# A nanobody against a helix-turn-helix domain: nonpolar patches among charged side chains

A protein surface that mixes hydrocarbon with charge poses a problem of compensation. A partner can gain by covering the nonpolar groups, but each polar group it strips of water needs a new hydrogen bond or counter-charge. The target here, an HTH cro/C1-type domain-containing protein from Acholeplasmataceae, offered such a surface on its helices and adjoining loops.

Target sequence: MTILRLKEYRESLKISQRELANLLEITQAHYWKWEKGLSLPNAKQIVRLCEIFKCTPNDLFGFRGVHEVVGQMIDDAE

Starting nanobody: QVQLQESGGGLVQAGGSLRLSCAASGNTFRIVTMGWYRQAPGKERELVAGINSLDIIKYADSVKGRFTISRDNAKNTVYLQMNSLKPEDTAVYYCAVDKILLGSPRVSEEYWGQGTQVTVSS

Structure prediction before any mutation:
Amino acid sequence: MTILRLKEYRESLKISQRELANLLEITQAHYWKWEKGLSLPNAKQIVRLCEIFKCTPNDLFGFRGVHEVVGQMIDDAE
Amino acid sequence: QVQLQESGGGLVQAGGSLRLSCAASGNTFRIVTMGWYRQAPGKERELVAGINSLDIIKYADSVKGRFTISRDNAKNTVYLQMNSLKPEDTAVYYCAVDKILLGSPRVSEEYWGQGTQVTVSS
Repeated sequence: MTILRLKEYRESLKISQRELANLLEITQAHYWKWEKGLSLPNAKQIVRLCEIFKCTPNDLFGFRGVHEVVGQMIDDAE
Repeated sequence: QVQLQESGGGLVQAGGSLRLSCAASGNTFRIVTMGWYRQAPGKERELVAGINSLDIIKYADSVKGRFTISRDNAKNTVYLQMNSLKPEDTAVYYCAVDKILLGSPRVSEEYWGQGTQVTVSS
């Protein structure tokens, strides 16, 4: 299980790991570790990924939003 | 090179509906987002709705609940269904796409249609 939706975004654009790694100026092996959840991009690299994918960090992480999650937990407790 | 062809604009009575279409042609690989902007006379161009490659959608607050963006991946076409139209929606509507540039320090390039007029009469 990975924290970031990197593979989903990359495959939706039909680009290879090598091509995306080149845009990020890292090795393909380094990028591969991100997709496998074996390492994480730093904050600067997350901003770069968001620029490439035209998304927010929440979109990249697949977050539902803190307020929505908290509201759902309260509803379930009732 | 991406060419954008908009259609579906026109004159409609308040409360009516219109459906805009924008077909992308040419080199349509790696389109990241497709969307609609509008510009009323004397006002700045504003985002109306956008959709990304994973179908994540953003709307301007002023159109939420009334407008629906969608796309057809097979046709590289984006649609804007505009319901419950108001005179304040009168503007030139522009289609825009962002495309990833591989092998370039620039991440993406933006392409625009020529615009289609939407006029909502009271």

All structures and effects were determined by computation, not by experiment. Residues are numbered sequentially along each chain, without an antibody numbering scheme. Every swap was in the nanobody, and each step was made on the baseline, the best design up to that point.

## The Glu19 rim and the Tyr9 face

The first step combined Arg30Gln, Gly103Ala and Pro105Arg. In CDR1, Arg30 lay against target Ile15 and formed a salt bridge with Glu19; in CDR3, Gly103 and Pro105 only grazed target Leu23 and Arg48, respectively. The swaps yielded a binder predicted to be about equivalent to the baseline, which was kept. Gln30 stayed on Ile15 and hydrogen-bonded to the target's Leu13 backbone, perhaps offsetting the lost salt bridge. The other new residues made no lasting contact.

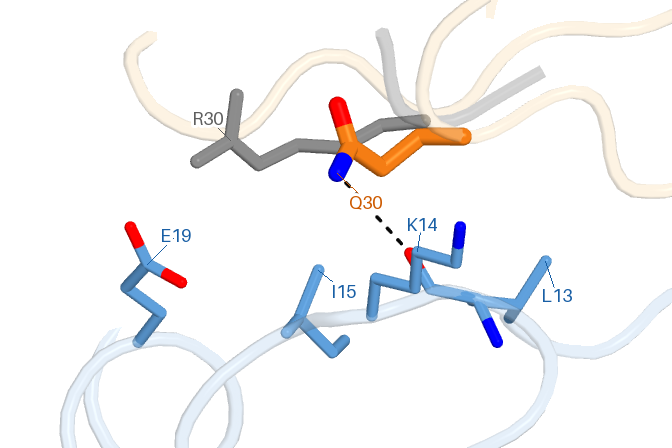
Arg30Gln beside target Leu13, Lys14, Ile15 and Glu19, with the old side chain gray, the new one orange and the target blue. These views use one predicted model apiece and draw its polar contacts as dashes; a bond that most other predictions lack is treated as absent in the text.

Arg30Tyr came next, with Asn52Leu and Ser53Thr in CDR2. Asn52 hydrogen-bonded to target Tyr9, while Ser53 bonded to Ser12 and touched Leu13. Predicted affinity fell, and the model gave no reliable placement. Leucine cannot reproduce an amide's hydrogen bonds, one possible cause.

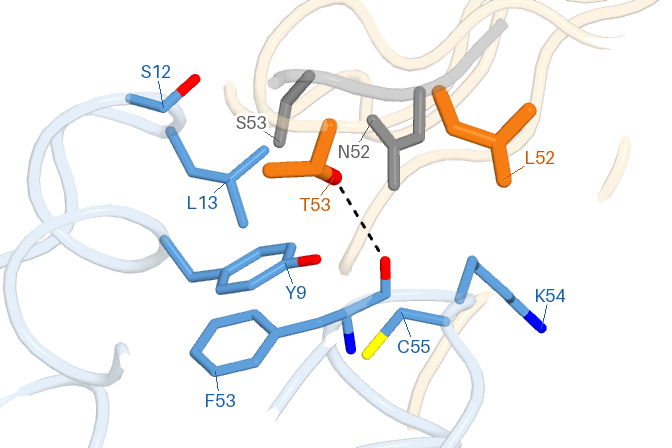
Ser53Thr and Asn52Leu near target Tyr9, Ser12, Leu13 and Phe53.

Asn52Ser, Leu54Thr and Leu101Val shortened the partner of target Tyr9, a leucine resting on target Glu8 and Tyr9, and another brushing Leu23. The calculation placed this variant below the baseline, with its pose unresolved. The smaller CDR2 side chains may have fallen short of Tyr9.

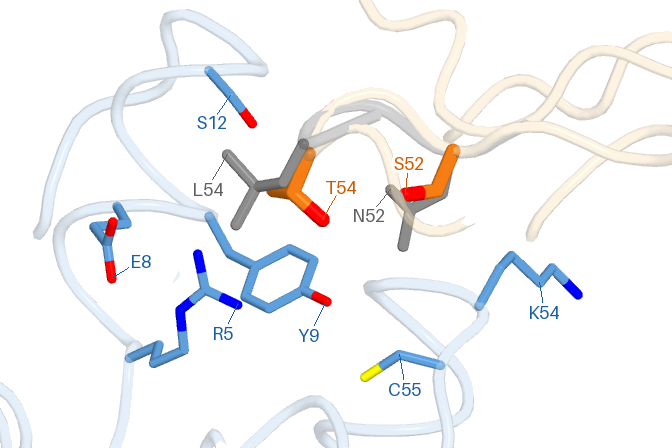
Leu54Thr and Asn52Ser, laid onto the earlier pose, near target Glu8, Tyr9 and Ser12.

## The patches around Leu23 and Leu13

Asp98Leu, Leu102Met and Gly103Val all lay in CDR3. Asp98 met target Lys54, Leu102 covered Ile15, Glu19 and Leu23, and Gly103 skimmed Leu23. The modelled comparison was unfavorable, and no dependable complex emerged. Leucine would offer the lysine no polar partner, and valine might have restricted the loop.

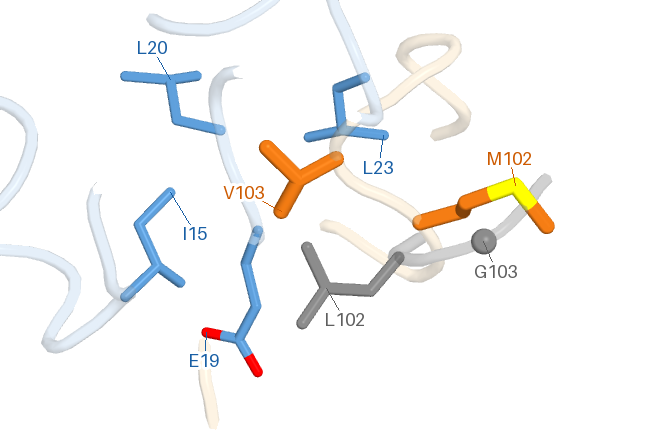
Leu102Met and Gly103Val, laid onto the earlier pose, beside target Ile15, Glu19 and Leu23.

Val32Trp, Leu102Val and Val107Asp altered the residue on target Leu13, Phe53 and Lys54, the leucine over Ile15, and the valine on target Ile52. Predicted binding came out weaker than the baseline's, without a trustworthy pose. An oversized indole or a carboxylate against hydrocarbon could each have been responsible.

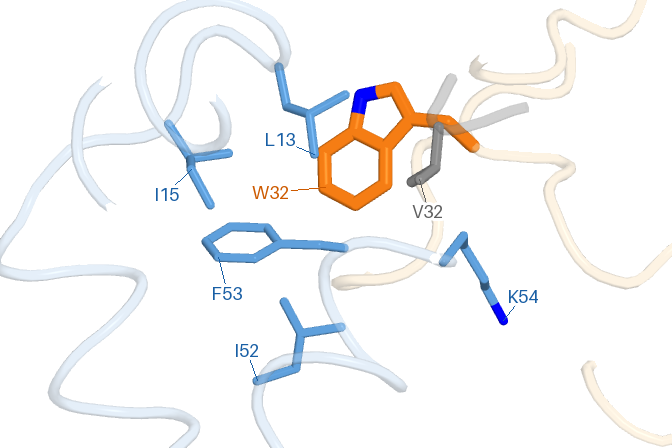
Val32Trp among target Leu13, Ile52, Phe53 and Lys54.

Val32Ile, Ser53Ile and Pro105Arg enlarged the valine on target Leu13, replaced the hydroxyl bonded to Ser12, and removed the proline near Arg48. This variant was expected to come out ahead and became the baseline. Ile32 kept the valine's contacts, Ile53 spread over target Tyr9, Ser12 and Leu13, and Arg30 gained a bond to the Leu13 backbone. Since Arg105 found no stable partner, fuller nonpolar coverage was the likelier explanation.

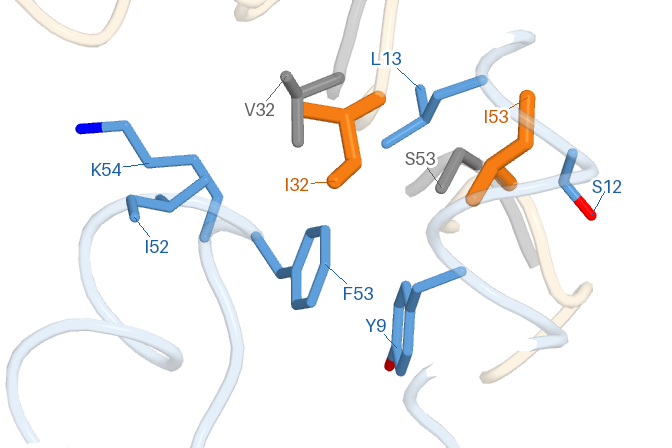
Val32Ile and Ser53Ile against target Tyr9, Ser12, Leu13 and Phe53.

## The loops bearing Ile15 and Lys54

Arg30Gly, Asp98Thr and Leu102Arg followed. Arg30 now bonded to the target's Leu13 and Lys14 backbone as well as Glu19; Asp98 still met target Lys54, and Leu102 covered Ile15. The result was a far looser predicted binder with no settled orientation. Deleting one side chain and putting charge on another probably spoiled the packing around Ile15.

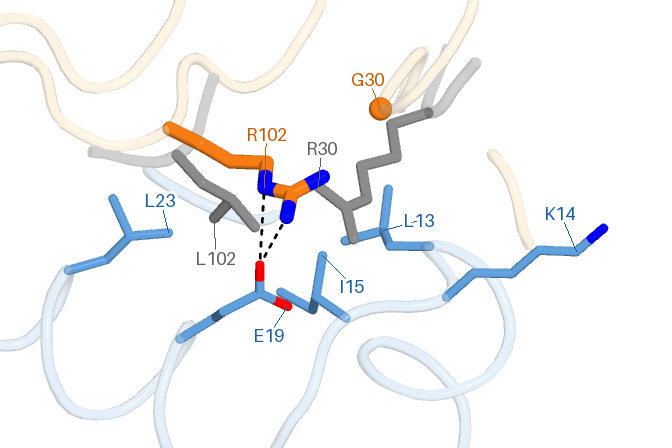
Arg30Gly and Leu102Arg around target Leu13, Lys14, Ile15 and Glu19.

Arg30Gln and Asp98Thr were then revisited with Thr33Phe, whose threonine by now scarcely reached target Lys54. Together they appeared to raise predicted affinity, and all were carried forward. Gln30 gave up the salt bridge but kept the Leu13 backbone bond. Phe33 and Thr98 lay against Lys54, and the nanobody's Asn52 gained bonds to the backbone of target Phe53 and Lys54, although its Phe29 left Lys14. An aromatic ring suits lysine's hydrocarbon stem and may have helped seat CDR2.

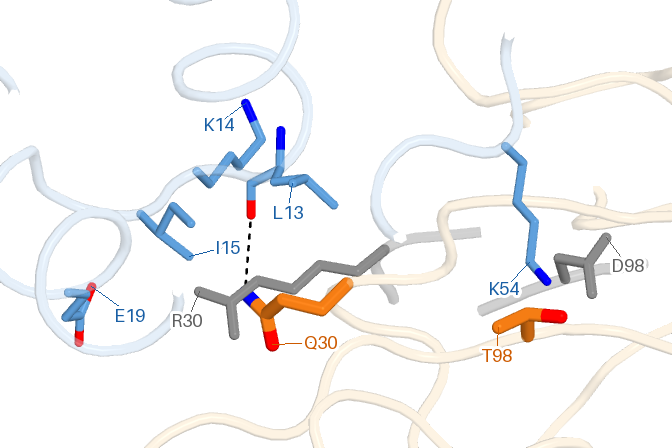
Arg30Gln and Asp98Thr with target Leu13, Ile15, Glu19 and Lys54.

Gln30Arg, Phe33Thr and Ile53Ser restored starting residues at the contacts with the target's Leu13 backbone, Lys54 and Tyr9. The calculation put this combination far below the baseline. Arg30 touched Ile15 without recovering its salt bridge, Ser53 retained only a bond to Ser12, and Asn52 lost its backbone bonds. Some packing was gained elsewhere, but apparently too little to compensate.

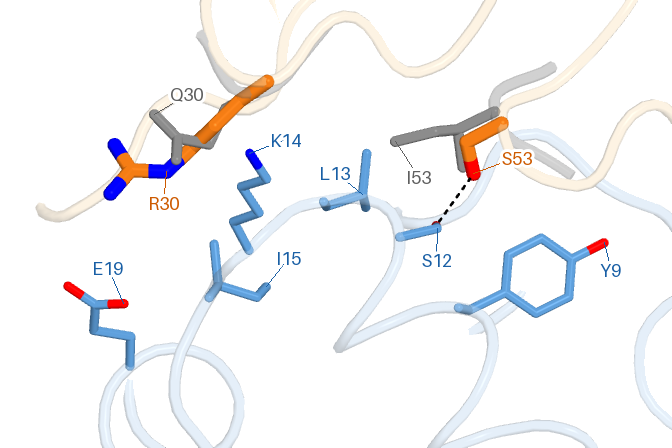
Gln30Arg and Ile53Ser near target Tyr9, Ser12, Leu13 and Ile15.

## Tyr9, Leu13, Phe53 and their surroundings

Ile32Thr, Leu54Met and Leu102Met changed the isoleucine spanning target Tyr9, Leu13 and Phe53 and the leucines on Glu8 and Ile15. The modelled outcome was much worse. Both methionines preserved the leucines' contacts, but Thr32 reached only Leu13, and Asn52 lost its bonds to Tyr9 and the Phe53 backbone. The smaller, more polar threonine plausibly underfilled this patch.

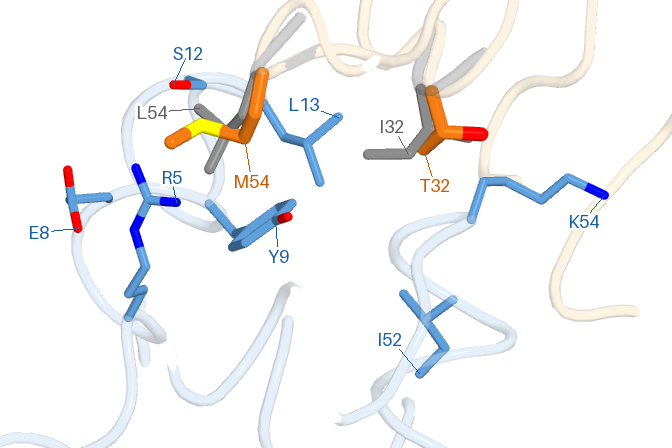
Ile32Thr and Leu54Met near target Glu8, Tyr9, Leu13 and Lys54.

Gln30Ile, Ile32Val and Leu101Tyr replaced the amide bonded to the target's Leu13 backbone, trimmed the isoleucine on Phe53, and enlarged a marginal contact with Leu23. Predicted binding came out much weaker, and the pose was uncertain. Valine had supported a pose in the starting design, so the lost hydrogen bond or the added tyrosine may have contributed.

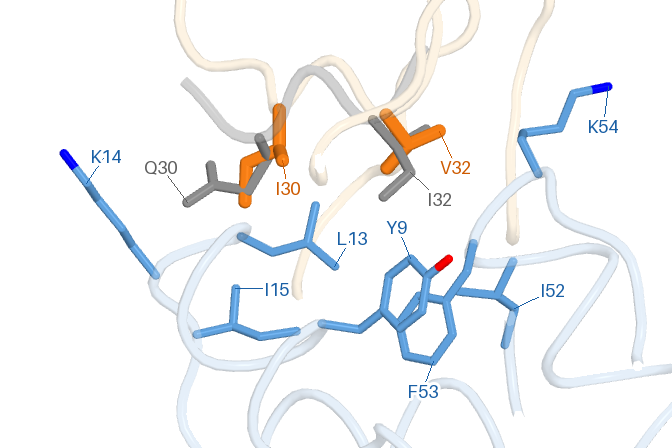
Ile32Val and Gln30Ile beside target Tyr9, Leu13, Ile15 and Phe53.

Ile31Val, Ile32Lys and Val107Phe involved a glancing contact with target Leu13, the same nonpolar patch, and a valine now touching target Leu23 and Ile52. The variant was expected to fall far behind, and it could not be placed with confidence. Burying lysine's charge would be costly, though Phe107 might also have crowded the interface.

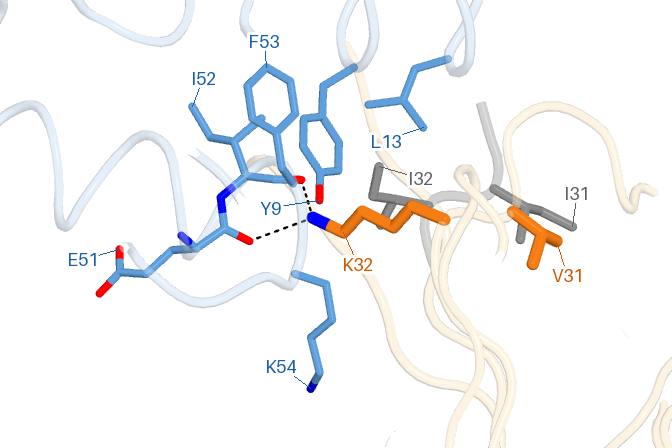
Ile32Lys and Ile31Val near target Tyr9, Leu13 and Phe53.

## The periphery and the edges of the central patch

Phe29Asp, Met34Trp and Gly103Ala changed residues with no persistent target contact. They yielded a tighter predicted binder, which became the baseline. The replacements made no steady contact either, so the interface did not explain the gain; an effect on loop conformation was only a conjecture.

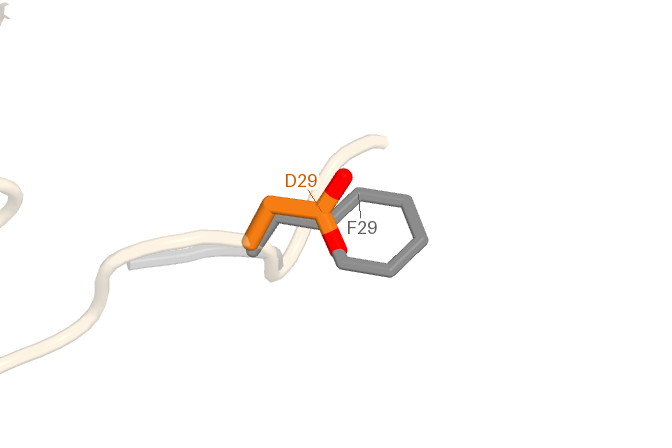
Phe29Asp, with no target residue close enough to be drawn.

Ile32Phe, Asn52His and Leu54Ile altered the residues gathered around target Tyr9, including the asparagine bonded to the Phe53 and Lys54 backbone. Predicted affinity dropped sharply, with no credible pose. The rings may have been too bulky, and histidine was unlikely to match the amide's bonding geometry.

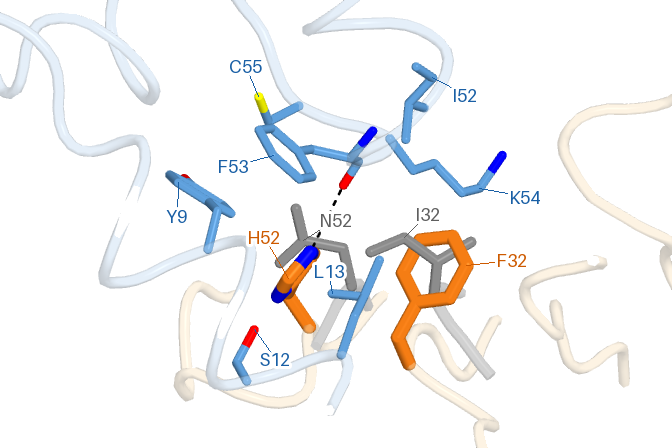
Ile32Phe and Asn52His among target Tyr9, Leu13, Phe53 and Lys54.

Phe33Ile, Leu102Phe and Arg105Ser replaced the ring on target Lys54, the leucine on Ile15 and Glu19, and an arginine without a regular partner. The calculation placed the variant far beneath the baseline and left its orientation undetermined. Exchanging flat and branched side chains may have spoiled the fit at either contact.

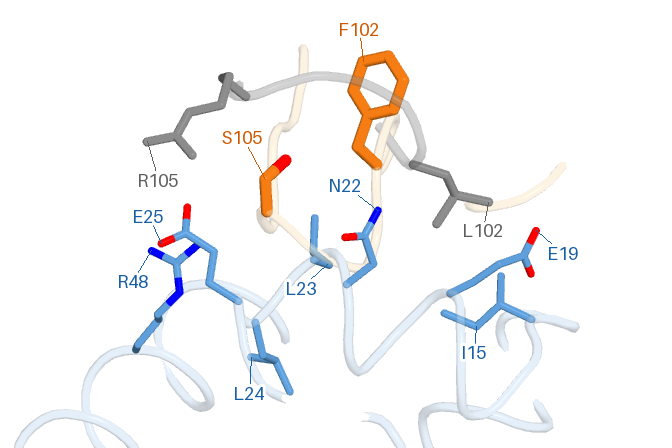
Leu102Phe and Arg105Ser, laid onto the earlier pose, near target Ile15, Glu19, Leu23 and Arg48.

Gln30Glu, Ile56Met and Ile100Phe changed contacts with the target's Leu13 backbone, Asp59 and Leu13 side chain, respectively. The modelled result was far worse, and the nanobody adopted a different pose. Glu30 lost steady contact, Met56 moved to target Ile15 and Glu19, and Phe100 lay on Tyr9, Ser12 and Phe53. Glutamate cannot donate a hydrogen bond to a carbonyl and could repel Glu19, which may have encouraged the shift.

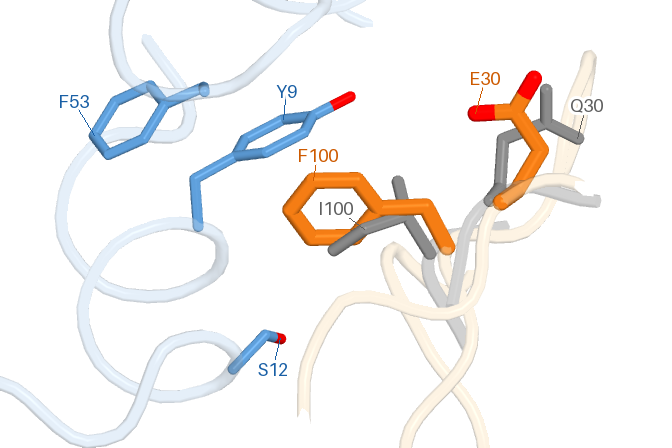
Ile100Phe and Gln30Glu, with the old binder laid onto the new pose, and target Tyr9, Ser12 and Phe53.

Ile53Thr, Leu54Arg and Arg105Pro replaced the cover over target Tyr9, Ser12 and Leu13, the leucine on Glu8 and Tyr9, and the unpartnered arginine. Predicted binding came out much weaker, without a reliable complex. More polar side chains probably shielded Tyr9 poorly, even with Glu8 available to pair with arginine.

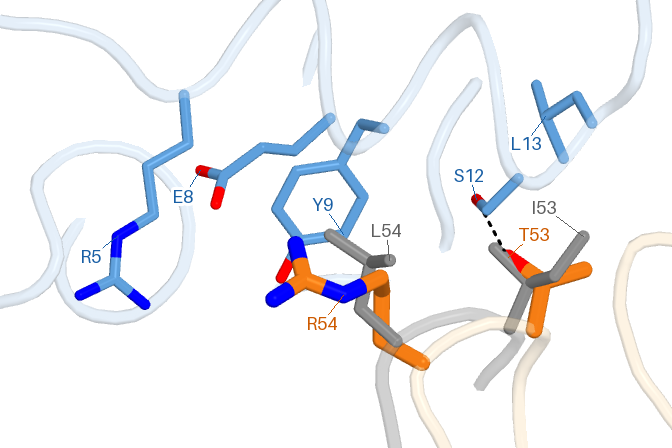
Leu54Arg and Ile53Thr near target Arg5, Glu8, Tyr9 and Ser12.

## What the site asks of a binder

The best design was the baseline set by Phe29Asp, Met34Trp and Gly103Ala, which also carried Arg30Gln, Val32Ile, Thr33Phe, Ser53Ile, Asp98Thr and Pro105Arg. It was predicted to bind far better than the starting nanobody, with a confidently modelled interface.

Final sequence: QVQLQESGGGLVQAGGSLRLSCAASGNTDQIIFWGWYRQAPGKERELVAGINILDIIKYADSVKGRFTISRDNAKNTVYLQMNSLKPEDTAVYYCAVTKILLASRRVSEEYWGQGTQVTVSS

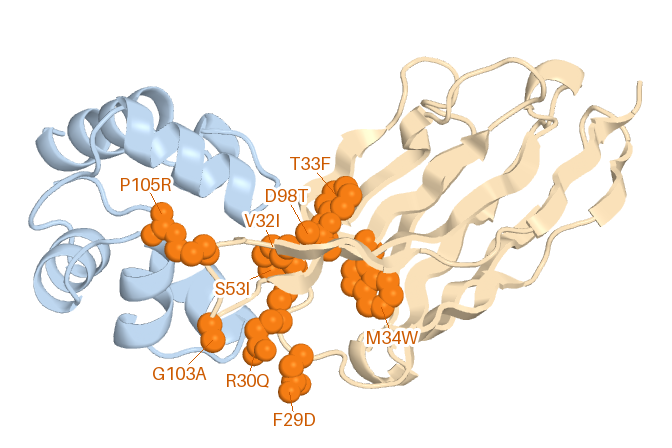
The final complex, with the target pale blue, the nanobody pale orange and side chains differing from the start as orange spheres.

Because swaps came in groups, individual preferences remained inferences. The predictions favored medium-sized aliphatic side chains over the target's nonpolar surface: nanobody Ile32, Ile53, Leu54 and Ile100 around Tyr9, Leu13 and Phe53, Leu102 on Ile15, and Val107 on Leu23 and Ile52. Target Lys54 was well served by the ring of Phe33 alongside Thr98.

The favored polar contacts came from neutral amides, with nanobody Gln30 on the Leu13 backbone and Asn52 on Tyr9 and the Phe53 and Lys54 backbone. The salt bridge to target Glu19 appeared dispensable. The predictions argued against replacing Asn52, introducing charge over the nonpolar patches, or placing aromatic rings at nanobody positions 32, 100, 102 and 107.